Scientist: The binder covers a patch of the flavin reductase like domain-containing protein where strands, loops and a helix meet, presenting tryptophans, arginines and exposed backbone.

The target is: MKQLSIYDITENPFSLIGKKWAMVTTRVGDKTNTMTASWGGVGILWNKPVVYIFLRPQRYTRELVDASERFSVCFLPEDYRKQLQYCGSHSGRDEDKLAACGFTAAELDGAPVLEQSDLALTCRKLYCQRLTPDSLIDQSIDQVNYPEKDYHFLYVAEILGAYEKA

The starting minibinder, 82 residues long, is: GVESEEEAIEILREVYMLRMSEQGGEFEGLPFQASREAVEDAVAYLDENEDLLEEEGFDEEMLEELREELEEYGIRLKSWDR

Predicted starting complex, target first:
């Protein structure tokens, strides 16, 4: 993979995240895990390029992100939809999802990156806060998304680098 | 309406992934955006092509989870009930 400026990323972030879906990829010790997500964002905060990721408290990936300084947000070519489905439907707590899907990982900027990505963002955590129901101005969000009161943790992370397929 | 096989498969993949986001899977998903009618159209589109979901990565367990989620919409899968 080759590095590019974040300002040279041409894909629409709504398409990247909401349609392509993101792969949140973590490593703790010898274990590398990846999880599928279609919620999130990119932007500028605290004079840094950042990602926003949202993880419910029960996700295995949340434990791994909490235990890690760095992680990646990866976007895969369209022919990986089966693998994205698999990684979003199975817990890495119970299996090696990278092996099950034929994924391999490299290390970039101290973060694990799926080598099959056509775009990868290496990230360093800056901030974590659990969403609170009292902050929901539109109360229907609570009813629709949180019937079990499992409010997401928001992580804001600095983008250390952007990498595209060579 | 549903205009292609690929659109129908992705609608049903999203129904499945929504269920996985609720059942302890590892997916943080969008609110499901397809209407009931679009889901019905996707089911109808694929009903005569039962093998396509298996080719698209649905194993037997995933198909059962998808079927259960569709039943919560009140949608019965004719080809899967045989």
């Amino acid at each position: 993979m080759k590095q590019l400026s974040i300002y040279d990323i041409t894909e629409n972030p709504f398409s990247l995240i909401g349609k392509k879906w993101a792969m949140v990829t973590t490593r703790v010790g010898d274990k590398t895990n990846t999880m599928t997500a279609s919620w999130g964002g990119v932007g500028i905060l605290w004079n840094k390029p950042v990602v926003y990721i949202f993880l419910r408290p029960q996700r295995y990936t949340r434990e791994l992100v909490d235990a890690s300084e760095r992680f990646s947000v990866c976007f895969l070519p369209e022919d990986y939809r089966k693998q994205l489905q698999y990684c979003g439907s199975h817990s890495g707590r119970d299996e090696d999802k990278l092996a099950a899907c034929g994924f391999t990982a490299a290390e970039l900027d101290g973060a694990p990156v799926l080598e099959q990505s056509d775009l990868a963002l290496t990230c360093r955590k800056l901030y974590c806060q659990r969403l609170t129901p009292d902050s929901l101005i539109d109360q229907s969000i609570d009813q629709v998304n949180y019937p079990e009161k499992d409010y997401h943790f928001l992580y804001v992370a600095e983008i250390l680098g952007a990498y595209e397929k060579a | 309406g549903v205009e292609s096989e690929e659109e129908a498969i992705e609608i049903l993949r999203e129904v499945y992934m929504l269920r996985m986001s609720e059942q302890g899977g590892e997916f943080e998903g969008l609110p499901f955006q397809a209407s009931r009618e679009a889901v019905e159209d996707a089911v109808a589109y694929l009903d005569e092509n039962e093998d396509l979901l298996e080719e698209e990565g649905f194993d037997e367990e995933m198909l059962e989870e998808l079927r259960e989620e569709l039943e919560e919409y009140g949608i019965r899968l004719k080809s899967w009930d045989r």

How do they fit together?

Colleague: The binder's first helix lies against target Trp21, Gln85 and Ser89, and the following loop runs along target Met35 to Trp39. Every structure and binding effect here is a computational prediction, not a measurement. Each design is compared with the baseline, the best sequence so far.

Scientist: What does F27Q/E56H do?

Colleague: It ranks lower. In the baseline, the binder's loop residue Phe27 rests against target Thr36, Ala37, Ser38 and Gly88, while Glu56, in its third helix, only grazes target Lys82. The variant cannot be placed reliably. Losing the aromatic ring is a plausible cause, but the swaps aren't separated.

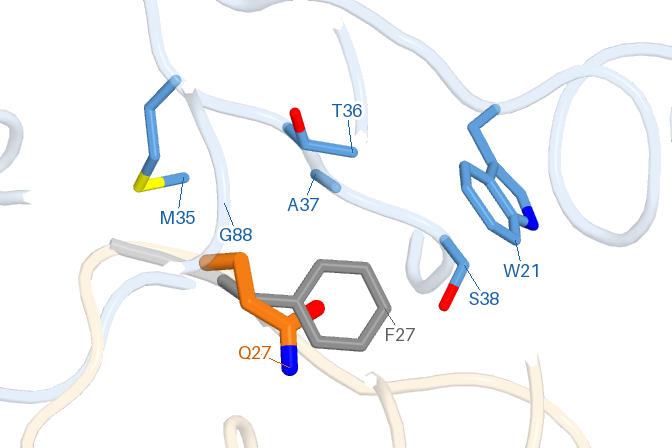
F27Q is shown with the old side chain gray, the new one orange and target residues, including Trp21, Thr36 and Gly88, blue. In every panel, a dashed line is a polar contact in that particular model; the text follows the consensus of the predictions, so the two can differ.

Scientist: And M17Q, in the first helix?

Colleague: Computed binding goes down. Binder Met17 nestles against target Trp21, Gln85 and Gly88, and with glutamine the binding arrangement is uncertain. A polar amide probably suits this spot less well than a hydrophobic chain of similar size.

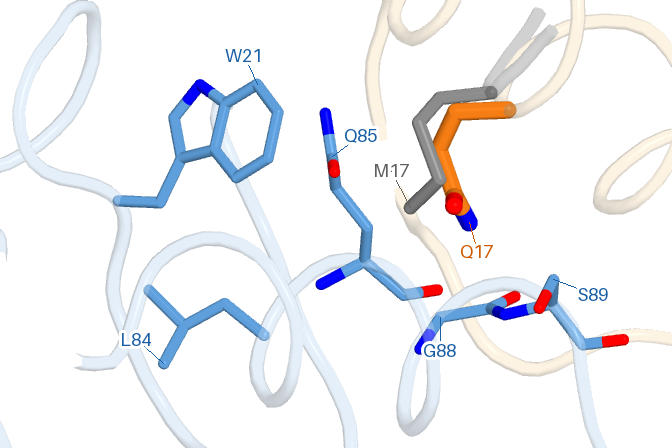
M17Q is shown with target Trp21, Gln85 and Gly88.

Scientist: What about F58T?

Colleague: That is a predicted loss. Binder Phe58 reaches from a loop to target Gln85. Threonine may be too short to cover that surface, though the variant has no dependable pose to inspect.

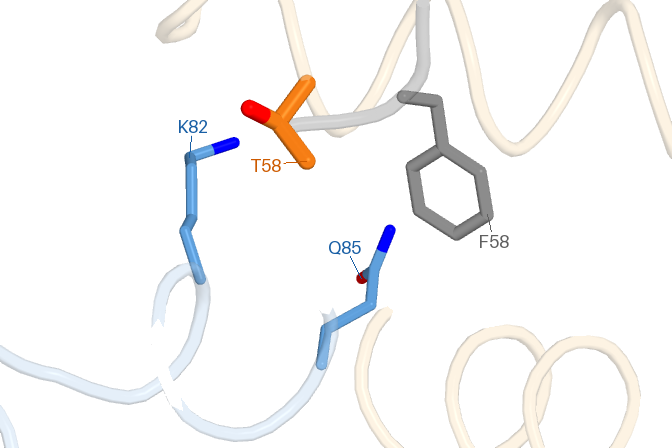
F58T appears beside target Lys82 and Gln85.

Scientist: How does M17Q/M20Q fare?

Colleague: It ranks worse. Binder Met20 lies one helical turn from Met17 and touches target Ser89, so two neighboring hydrophobic contacts turn polar. No clear placement emerges, and since M17Q is a loss alone, the effect of M20Q is unknown.

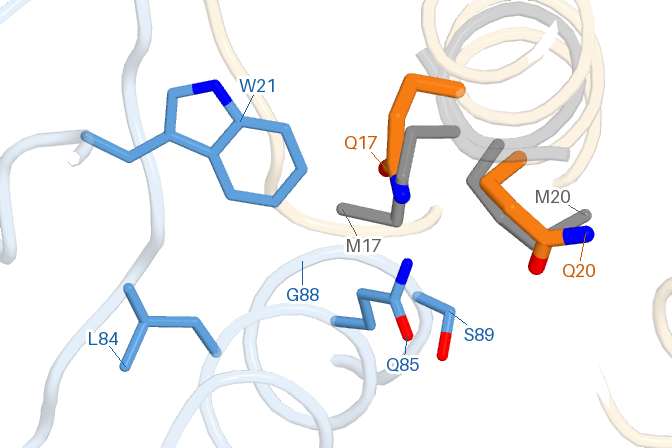
M17Q/M20Q is shown with target Trp21, Gln85 and Ser89.

Scientist: What happens with S21G?

Colleague: The rank is about unchanged, and the baseline keeps serine. Binder Ser21, in the first helix, hydrogen-bonds to target Arg59 through its backbone. Glycine does the same, suggesting that the side chain contributes little.

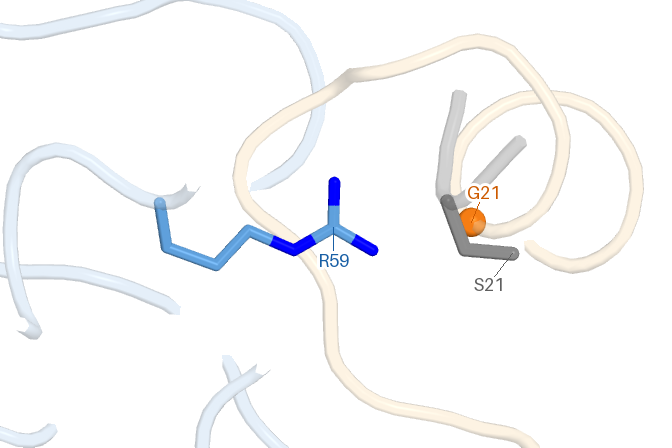
S21G appears beside target Arg59.

Scientist: And F27N/M62Y?

Colleague: Predicted affinity is lower. A small amide replaces the binder's Phe27 ring, while Met62, in its fourth helix, only skims target Gln85, Tyr86, Ser89 and His90 before the swap. The new contacts are uncertain. Both designs that remove Phe27 lose ground, which suggests the ring matters, although each carries another swap.

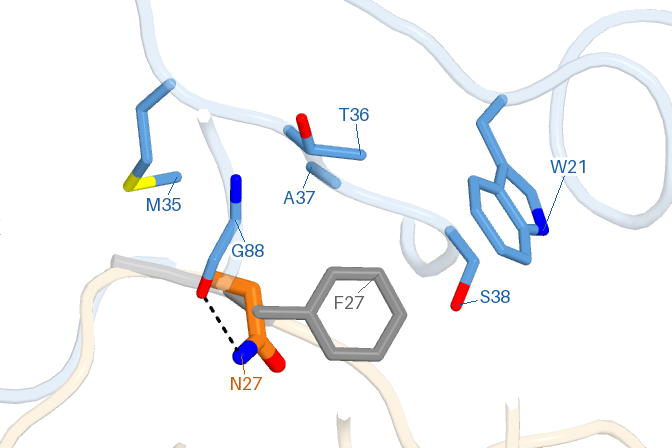
F27N is shown with target Thr36, Ala37, Ser38 and Gly88.

Scientist: What comes of E10G/E28N?

Colleague: It ranks lower. Binder Glu10, in the first helix, forms a salt bridge with target Arg81. Binder Glu28, in the loop, pairs with target Arg56 and Arg59 and hydrogen-bonds to His152. The variant has no trustworthy pose. Removing acids from this basic surface is probably costly, but either swap could be responsible.

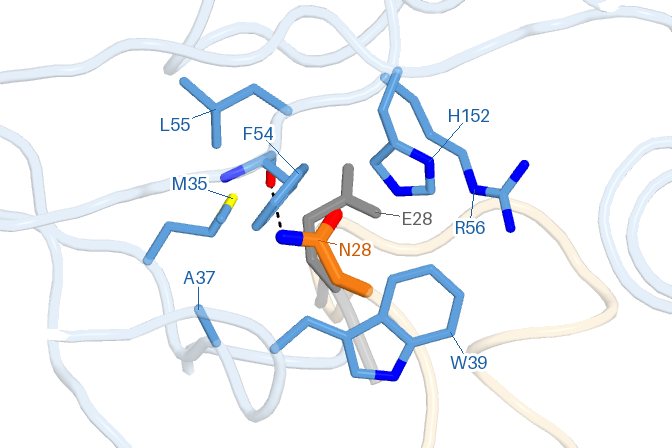
E28N is shown with target Leu55, Arg56 and His152.

Scientist: How about E28A/G57Q?

Colleague: Computed binding goes down sharply. Alanine can supply neither the charge nor the reach of binder Glu28, and the complex is no longer well defined. Binder Gly57, in a loop, only brushes target Lys82 and Gln85. That makes E28A the likelier cause, though replacing glycine could also strain its loop.

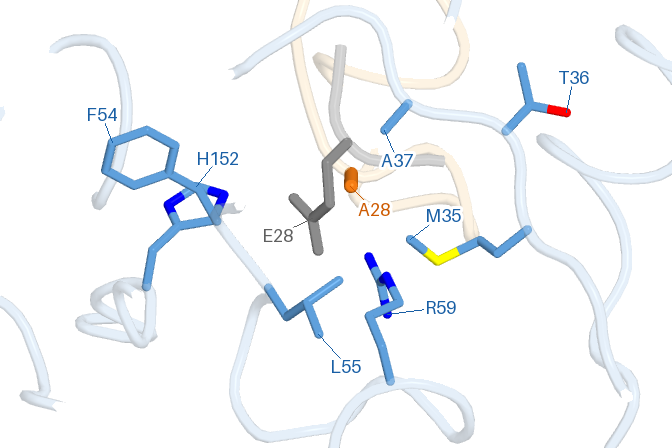
E28A appears among target Met35, Leu55, Arg59 and His152.

Scientist: What does Y16A/E26V give?

Colleague: A predicted loss. Binder Tyr16, in the first helix, lies against target Gln85 and hydrogen-bonds to Ser89. Binder Glu26, in the loop, hydrogen-bonds to target Thr61 and the backbone of Tyr60 and Thr61. Neither replacement side chain can form such bonds, but with two swaps and an unresolved pose, the cause stays open.

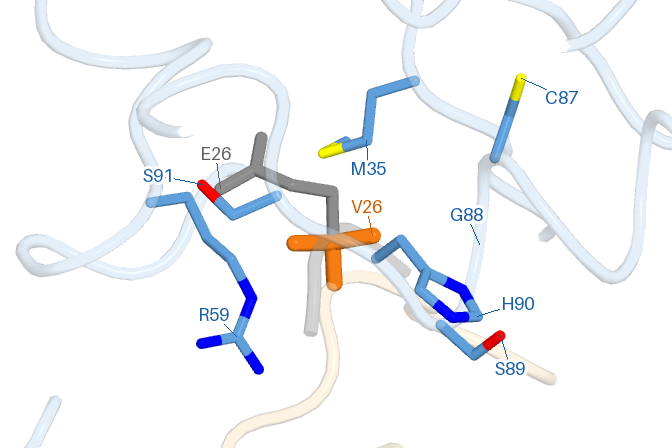
E26V is shown with target Met35, Arg59 and His90.

Scientist: And L30P?

Colleague: It ranks far higher and becomes the baseline. Binder Leu30, in the loop, makes a backbone hydrogen bond to target Ser38, whereas proline only grazes Ser38 and Trp39. Elsewhere, binder Glu10 and Met17 gain contact with target Arg81 and Thr36, respectively. Binder Glu26 trades contact with target Arg59 and Ser91 for a hydrogen bond to Asn33, and binder Arg13 no longer sits near the like charge of target Arg81. Proline's own contacts don't explain the gain; its ring may hold the loop in a shape that fits.

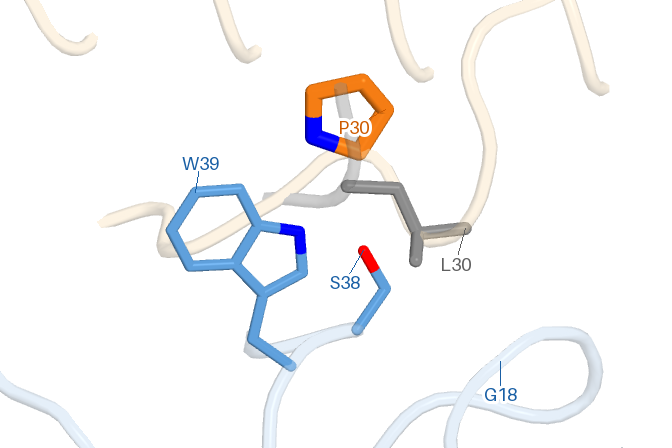
L30P is shown with target Gly18, Ser38 and Trp39.

Scientist: With Pro30 carried forward, what does E26D do?

Colleague: Predicted affinity is lower. Like binder Glu26 in this baseline, aspartate forms a salt bridge with target Lys97 and a hydrogen bond to Thr61. However, it loses the bonds to target Asn33 and the backbone of Tyr60, Thr61 and Gly92. The charge is the same, so being one carbon shorter appears to be the problem.

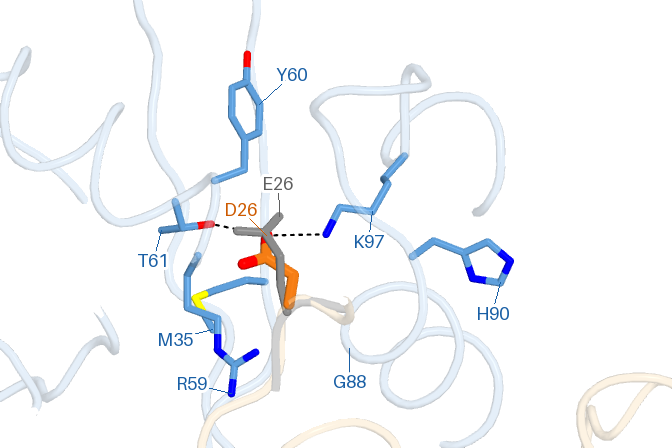
E26D appears among target Tyr60, Thr61 and Lys97.

Scientist: What about M17Q on this baseline?

Colleague: It is a large predicted loss. Binder Met17 now touches target Thr36 as well as Trp21, Gln85 and Gly88, and the glutamine variant finds no convincing placement. Even with Pro30, this position seems to need a nonpolar side chain.

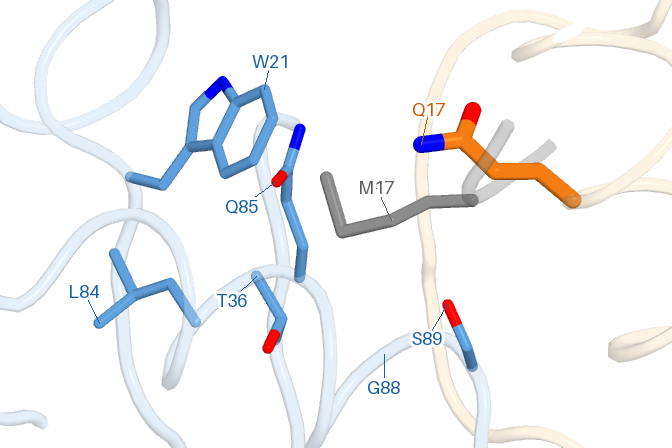
M17Q is shown with target Trp21, Thr36, Gln85 and Gly88.

Scientist: And E28D?

Colleague: That design ranks worse. Aspartate keeps the salt bridges from binder position 28 to target Arg56 and Arg59, and the hydrogen bond to His152. It loses contact with target Ala37, Phe54 and Leu55, and a backbone bond to Trp39. Glutamate's extra length probably lets it fill the site while pairing its charge.

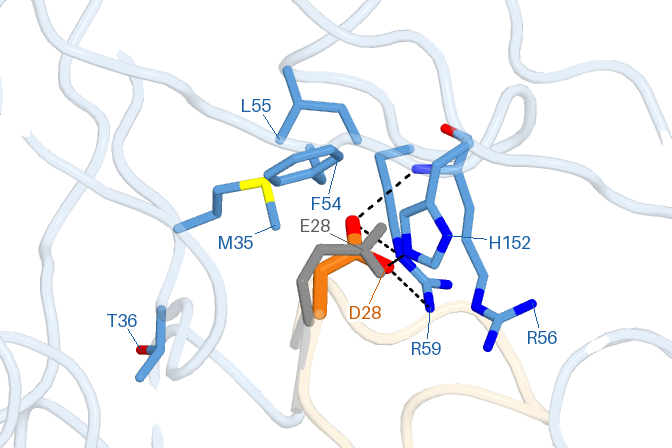
E28D is shown with target Phe54, Leu55, Arg56 and Arg59.

Scientist: How does M17L/V39L fare?

Colleague: Computed binding goes up, and both swaps join the baseline. Binder Leu17 keeps the contacts with target Trp21, Gln85 and Gly88, exchanging Thr36 for Ser89. Among other shifts, binder Phe27 gains target Trp21 and loses Ser38. Binder position 39, in the second helix, has no lasting target contact either way. Leucine fits the apparent hydrophobic preference at 17, but V39L might help through the fold, so neither gets sole credit.

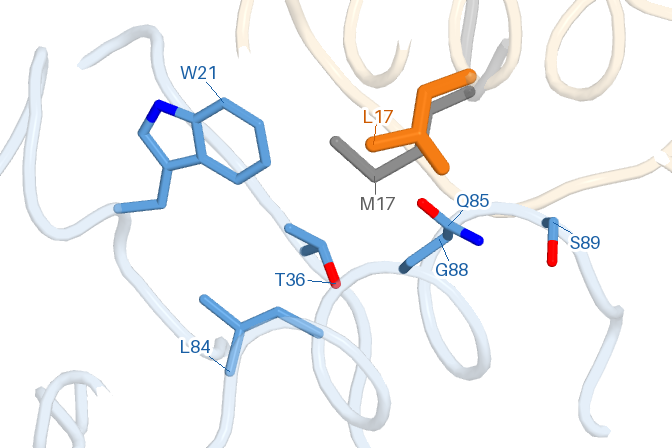
M17L appears among target Trp21, Gln85, Gly88 and Ser89.

Scientist: What happens with E5D/E64R?

Colleague: It ranks lower. These positions, in the binder's first and fourth helices, make no consistent contact with the target before or after. The binding loop shifts, with Phe27 losing target Trp21 and Pro30 losing a backbone bond to target Trp39, but it gains other contacts, so there is no clear explanation.

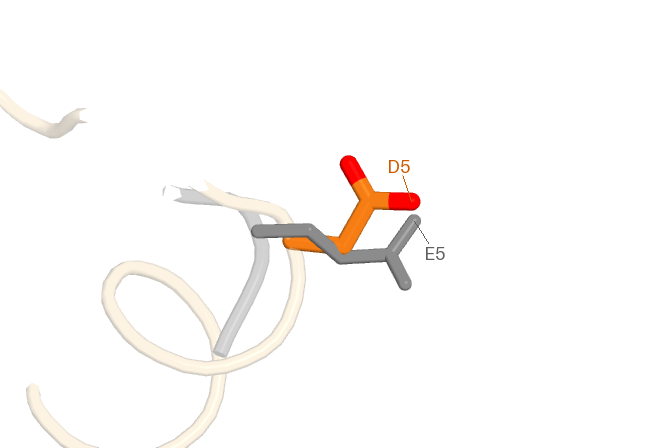
E5D is shown with no target residue close enough to draw.

Scientist: And M20R?

Colleague: Predicted affinity is lower. Binder Arg20 keeps methionine's contact with target Ser89 and adds a hydrogen bond to its backbone, while the loop shifts just as with E5D/E64R. The extra bond may not repay the cost of drawing a charged group out of water.

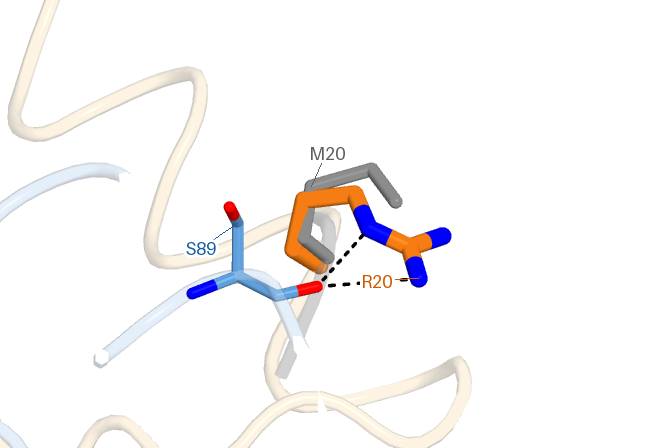
M20R appears beside target Ser89.

Scientist: What does E26L do?

Colleague: It ranks far worse. Leucine lacks the carboxylate with which binder Glu26 engages target Asn33, Thr61 and Lys97, and the variant's position on the target is doubtful. Hydrophobic bulk seems a poor substitute in this polar site.

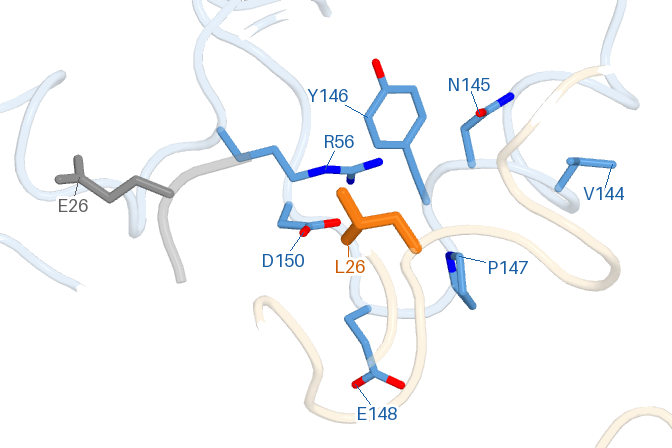
E26L is laid onto the earlier design's pose, with target Arg56, Tyr146 and Asp150 among the residues drawn.

Scientist: Which design is best overall?

Colleague: The one carrying M17L/L30P/V39L, which ranks far higher than the start and has a confidently predicted interface.

Its sequence is: GVESEEEAIEILREVYLLRMSEQGGEFEGPPFQASREALEDAVAYLDENEDLLEEEGFDEEMLEELREELEEYGIRLKSWDR

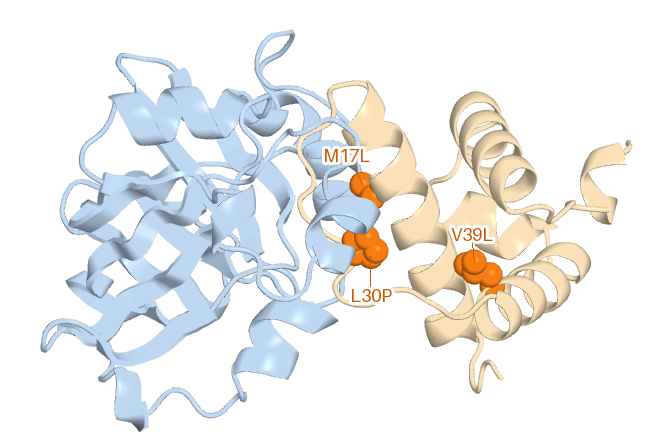
The whole final complex shows the target in pale blue and the binder in pale orange, with Leu17, Pro30 and Leu39 as orange spheres.

Scientist: So what does this target want from a binder?

Colleague: The predictions favor a loop that pairs with the target's backbone and presents two glutamates. Binder Glu26 reaches target Asn33, Thr61 and Lys97, while binder Glu28 meets target Arg56, Arg59 and His152. Between them, Phe27 seems worth keeping against target Trp21, Thr36 and Gly88, and proline at binder position 30 brings the largest predicted gain.

Beside that loop, they favor hydrophobic cover for target Trp21, Gln85 and Ser89: leucine or methionine at binder position 17, methionine at 20 and phenylalanine at 58, probably helped by Tyr16. They argue against shortening either loop glutamate or removing its charge, and against glutamine at 17, arginine at 20 or threonine at 58.